# Tuning a nanobody against a Flavobacteriaceae cyclase

The target is a cyclase from Flavobacteriaceae, or possibly one domain of it. The site in question combines helical residues Y23, A26 and V27 with loop residues L3, N6, R8, P10, Y11 and D97 to I100.

Target sequence: MTLFFNARYPYIDINSGGSINGYINAVKSGLMVVDNDTKIIPGHGNLSNKAEYLTFLNMLETVKAAVLKEIENGKTEDEVSENTSLTKTYDDLGYGDHFINSKKMRRTVYQSLKN

Starting nanobody: EVQLVESGGGLVQPGGSLRLSCTTSTSLLIIEISGWYRQAPGKQRELVASIDIDGDTDYADSMKGRFTISRDNARNTVFLEMNNLTTEDTAVYYCNALLPIGAGINMDYWGQGTQVTVSS

Numbering runs sequentially along each chain, without an antibody scheme. Nothing here is measured in a lab: the structures are computed, and each effect is called from the modelled interface.

Every mutation is in the nanobody, and each mutant is compared with its parent, the best design so far. The first parent is the starting nanobody, which cannot be placed on the target with confidence.

## G35I/G104V

When it comes to G35I/G104V, predicted binding gets worse. Two flexible glycines, in CDR1 and CDR3, become branched, hydrophobic residues. That can restrict a backbone, but neither design docks reliably enough to show a cause.

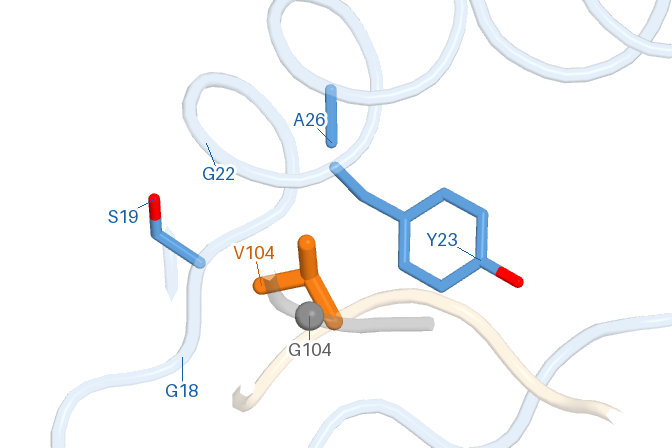
G104V near target G22, Y23 and A26, with the old side chain gray, the new one orange and target residues blue. Each close-up shows one of several predicted models, with close polar atoms joined by dashes; the description keeps to bonds found in a majority of the models.

## S34A/L98F

For modelled binding, S34A/L98F is detrimental. CDR1 loses a hydroxyl and CDR3 gains an aromatic ring, yet the placement remains uncertain.

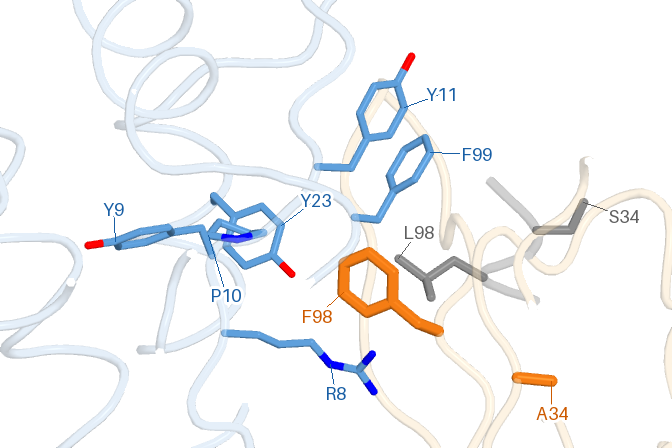
S34A/L98F with target R8, Y11, Y23 and F99.

## N106I

Predicted affinity falls after N106I. This CDR3 mutation trades a hydrogen-bonding amide for hydrocarbon, with no dependable contacts before or after to explain the drop.

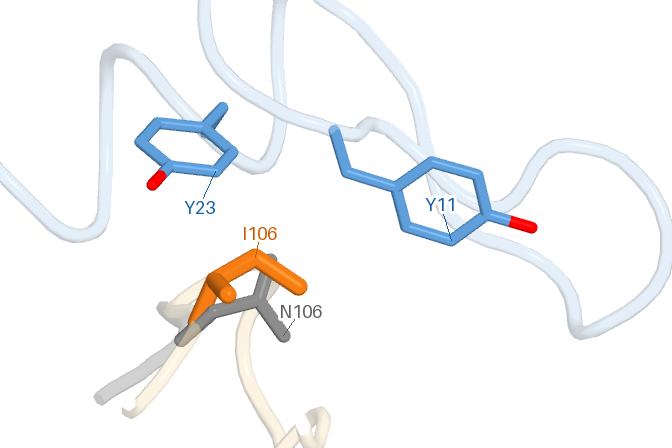
N106I with target Y11 and Y23.

## S50H/L98G

Judged against the parent, S50H/L98G has a looser predicted hold. CDR2 takes on a bulkier polar residue while CDR3 gives up a hydrophobic side chain. No clear binding mode emerges.

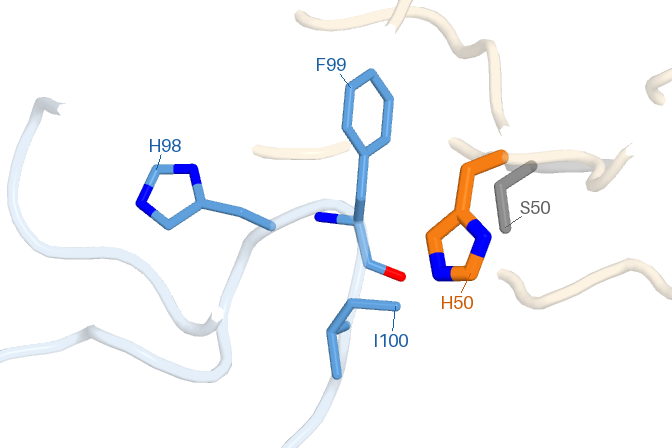
S50H with target H98, F99 and I100.

## G104A/D108N

G104A/D108N is flagged for a possible loss of predicted affinity. It adds a methyl group to CDR3 and removes a negative charge, but the docking is too tentative to say which matters.

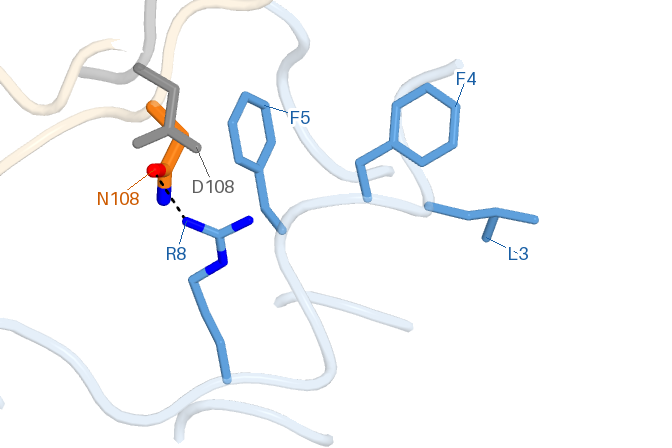
D108N with target L3, F4, F5 and R8.

## I33V

With I33V, predicted binding weakens. The CDR1 side chain is one carbon shorter, and the nanobody still has no settled position on the target.

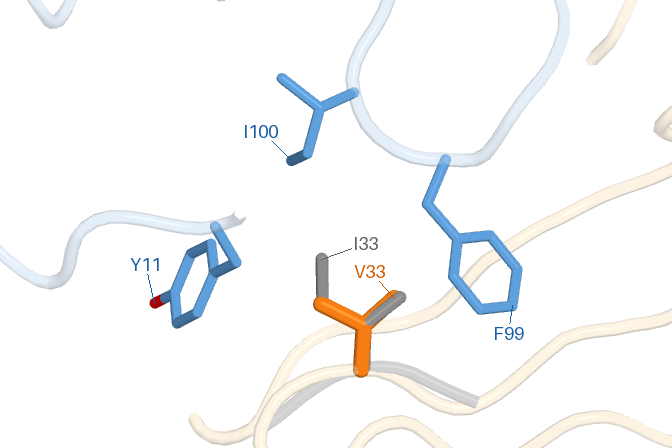
I33V with target Y11, F99 and I100.

## N96F/D108S

N96F/D108S is unfavorable for modelled binding. In CDR3, an amide becomes an aromatic ring and a carboxylate becomes a hydroxyl. There are no trustworthy contacts to interpret.

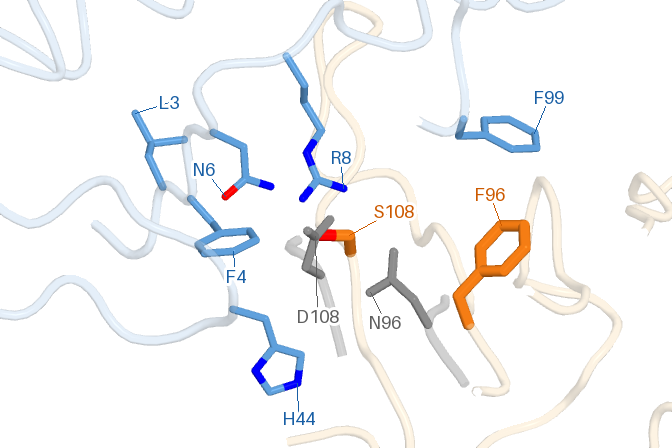
N96F/D108S with target N6, R8 and F99.

## A103I/M107L

Expected affinity is reduced after A103I/M107L. Both CDR3 positions now carry branched hydrophobic side chains, but the complex stays ill-defined.

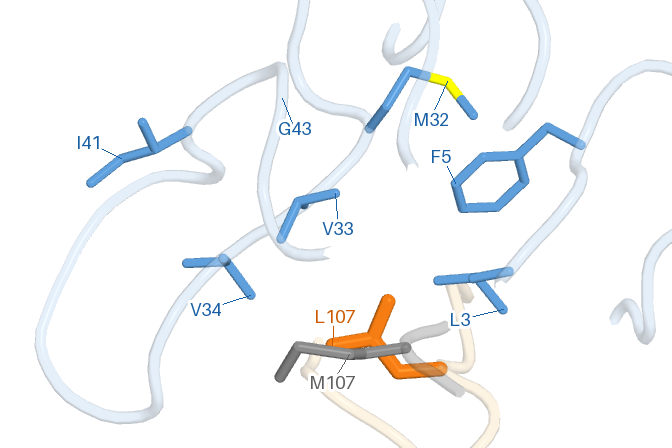
M107L with target L3, F5, M32 and I41.

## L98G/I105L

Next to the parent, L98G/I105L is predicted to hold more loosely. It strips one CDR3 side chain and moves the branch point of another, again without a credible pose. The starting nanobody remains the parent.

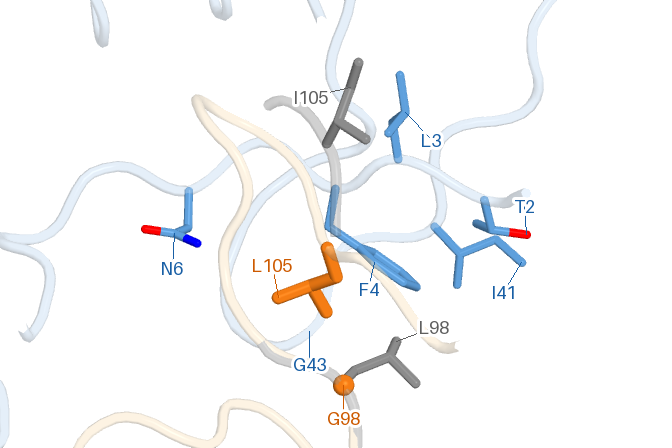
L98G/I105L with target L3, F4 and N6, the old binder laid onto the new pose.

## I33F

The flag on I33F is a large gain in predicted affinity. Where I33 offered no reliable contacts, F33 nestles against target Y11, F99 and I100, and the nanobody takes up a defined pose.

A broad, flat ring suits this aromatic, hydrophobic patch, and probably covers surface that isoleucine and valine cannot. As a single mutation, it earns the credit outright. I33F becomes the parent.

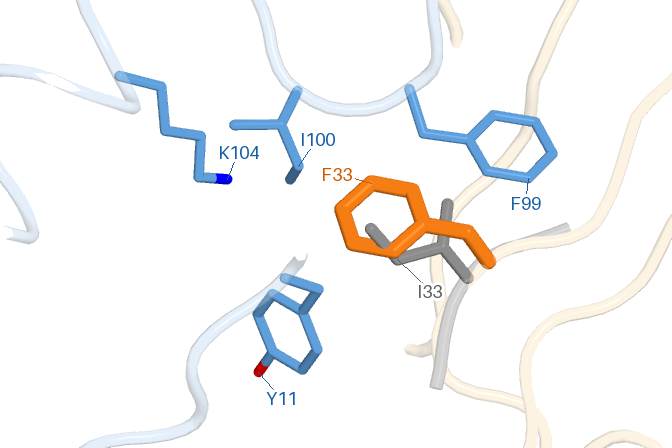
I33F with target Y11, F99, I100 and K104.

## N96G/D108V

For N96G/D108V, predicted binding gets far worse. In the parent's CDR3, N96 hydrogen-bonds to target R8 and rests against target F99, while D108 forms a salt bridge with R8.

Neither glycine nor valine has a side chain that can do that polar work, and the defined pose disappears. Removing both partners of the arginine is a likely cause, though their shares cannot be separated.

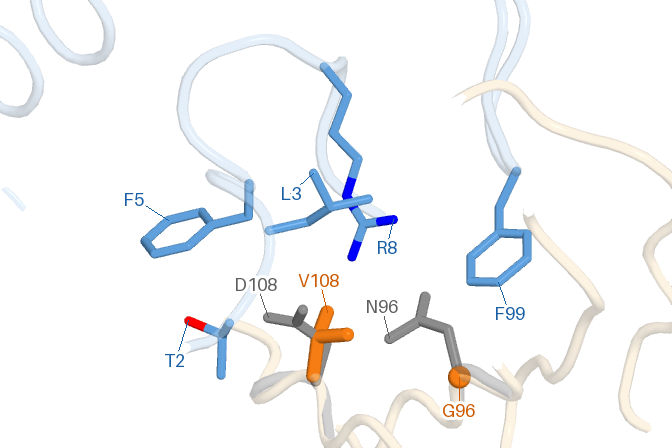
N96G/D108V with target R8 and F99, the mutant laid onto the parent's pose.

## N106Q

N106Q is detrimental to modelled binding. The parent's N106 only grazes target Y11 and Y23. The longer glutamine leans on Y11 and hydrogen-bonds to its backbone, but framework Y37 stops packing against target H98.

A local gain may therefore cost fit elsewhere, and the mutation is dropped.

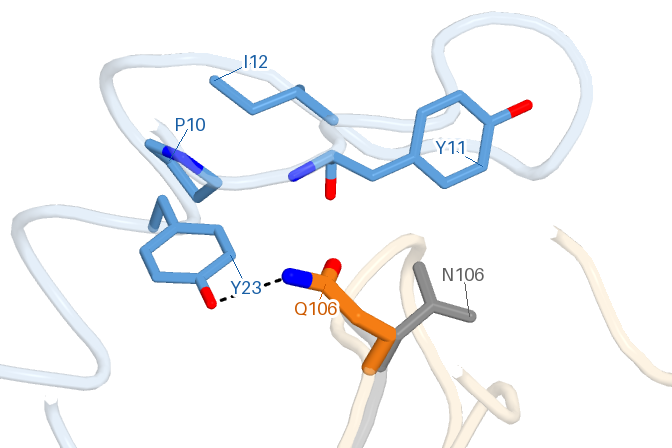
N106Q with target P10, Y11, I12 and Y23.

## F33W/G104M

Predicted affinity drops sharply after F33W/G104M. The parent has F33 against target Y11, F99 and I100, and a backbone-to-backbone hydrogen bond from G104 to target D13. The mutant no longer docks convincingly.

Tryptophan may be too large for the patch, or methionine may disturb a loop shape that glycine allows. Either could be responsible.

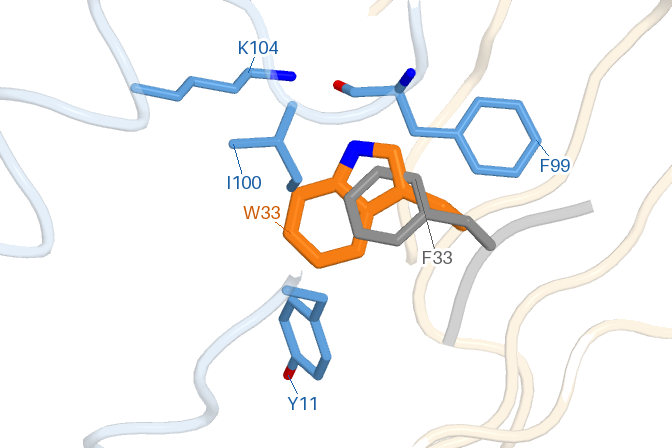
F33W with target Y11, F99, I100 and K104.

## G102F/A103G

Compared with the parent, G102F/A103G has a firmer predicted hold. The mutated CDR3 residues themselves touch little. G102 had no consistent partner, and F102 just brushes target V33. A103 skimmed target S16 to G18, whereas G103 skims target A26.

The pose shifts, however. Nanobody N106 now lies against target P10 and Y23, and its backbone hydrogen-bonds to Y23. Two hydrogen bonds go: N96 to target R8, and G104 to target D13. Moving the glycine along by one position may let the loop settle better. Both mutations join I33F in the new parent.

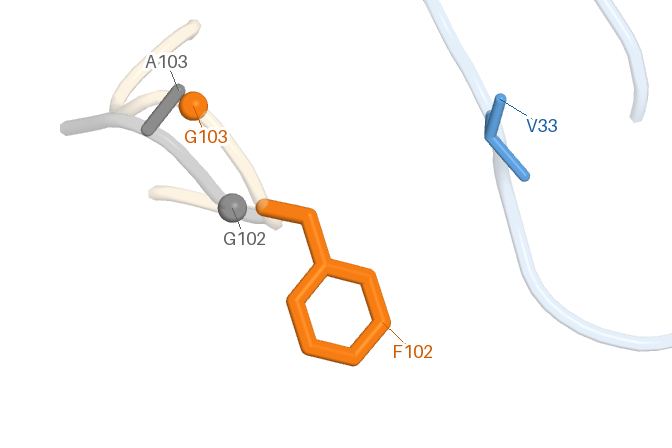
G102F/A103G with target V33, the old binder laid onto the new pose.

## E32L/M107A

E32L/M107A is flagged for a gain in predicted affinity. In CDR1, L32 keeps the contact that E32 made with target Y11 but gives up its hydrogen bond. In CDR3, M107 lay against target M1, T2 and L3, while A107 has no lasting contact.

Those local losses do not explain the gain, but N96 recovers its hydrogen bond to target R8, and I105 now reaches target V27. Perhaps the smaller alanine lets CDR3 reseat, or leucine suits the tyrosine ring better than a charged group does. The pair is carried forward together.

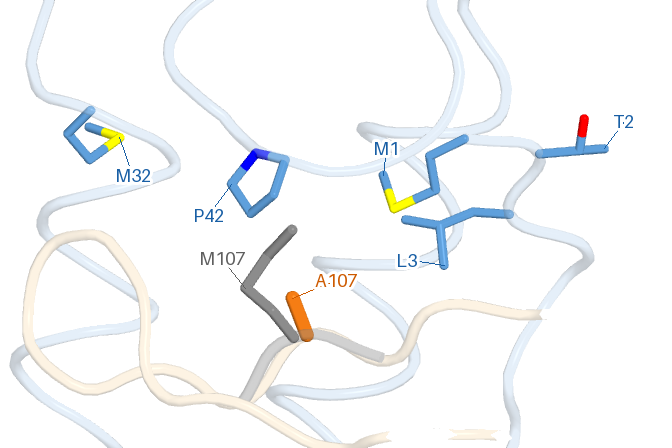
M107A with target M1, T2, L3, M32 and P42.

## I105L

With I105L, predicted binding stays about where it was. Like isoleucine, leucine at this CDR3 position covers target Y23, A26 and V27, and it also reaches target F5. Nanobody N106 gains a hydrogen bond to Y23 but loses contact with target P10.

This nonpolar helix face seems to accept either isomer, and the parent keeps I105.

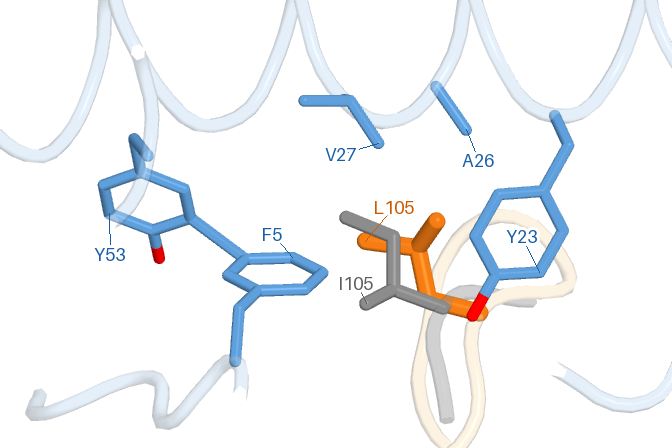
I105L with target F5, Y23, A26 and V27.

## N106Q on the five-mutation parent

Here N106Q is strongly detrimental to modelled binding. By now N106 fits against target P10, Y11 and Y23, hydrogen-bonding to the Y11 backbone and, through its own backbone, to Y23. Glutamine retains both bonds and the Y11 contact but loses the packing with P10 and Y23.

The pose shifts too. Nanobody Y37 and N96 lose their hydrogen bonds to target R8, and I105 leaves target V27. One extra methylene apparently unseats the interface, and the larger penalty this time may reflect a snugger fit around N106.

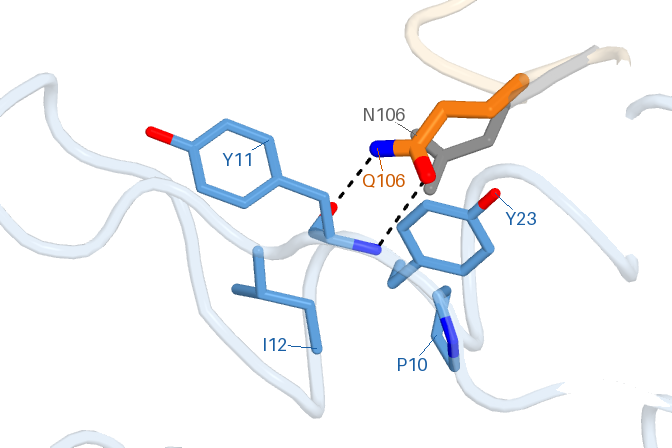
N106Q with target P10, Y11, I12 and Y23.

## The resulting nanobody

The best design overall is E32L/I33F/G102F/A103G/M107A. It is predicted to bind far better than the starting nanobody, although confidence in its interface is only moderate.

Final sequence: EVQLVESGGGLVQPGGSLRLSCTTSTSLLIILFSGWYRQAPGKQRELVASIDIDGDTDYADSMKGRFTISRDNARNTVFLEMNNLTTEDTAVYYCNALLPIFGGINADYWGQGTQVTVSS

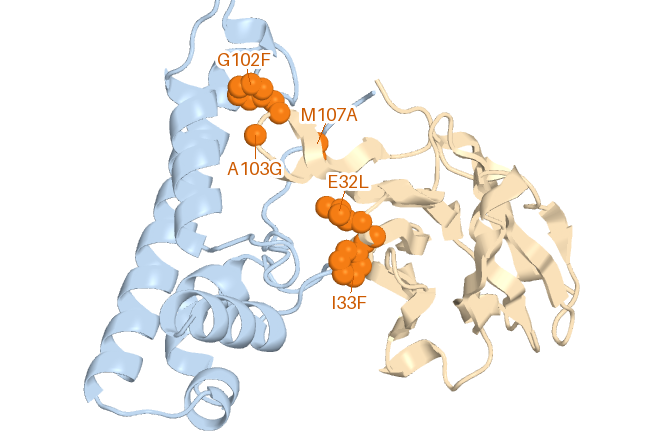
The whole final complex, with the target pale blue, the nanobody pale orange and the side chains that differ from the start as orange spheres.

## What this target wants

The predictions favor phenylalanine at nanobody position 33, against target Y11, F99 and I100, with L32 also meeting Y11. Nanobody Y37, L47, S50, N96 and L98 surround target F99, and the two framework residues, Y37 and L47, also contact target H98.

Target R8 appears to want polar partners: hydrogen bonds from nanobody Y37 and N96, and a salt bridge from D108, which also hydrogen-bonds to target N6. The helix face of target Y23, A26 and V27 takes isoleucine or leucine at nanobody position 105. Beside it, the models prefer a short amide at 106, fitted against target P10, Y11 and Y23. F102/G103 and L32/A107 are supported only as pairs.

The predictions argue against valine at 33, glutamine or isoleucine at 106, and removing the polar side chains at 96 and 108 together. Tryptophan at 33 and replacements for L98 or G104 also fare poorly, though each appears only alongside another mutation.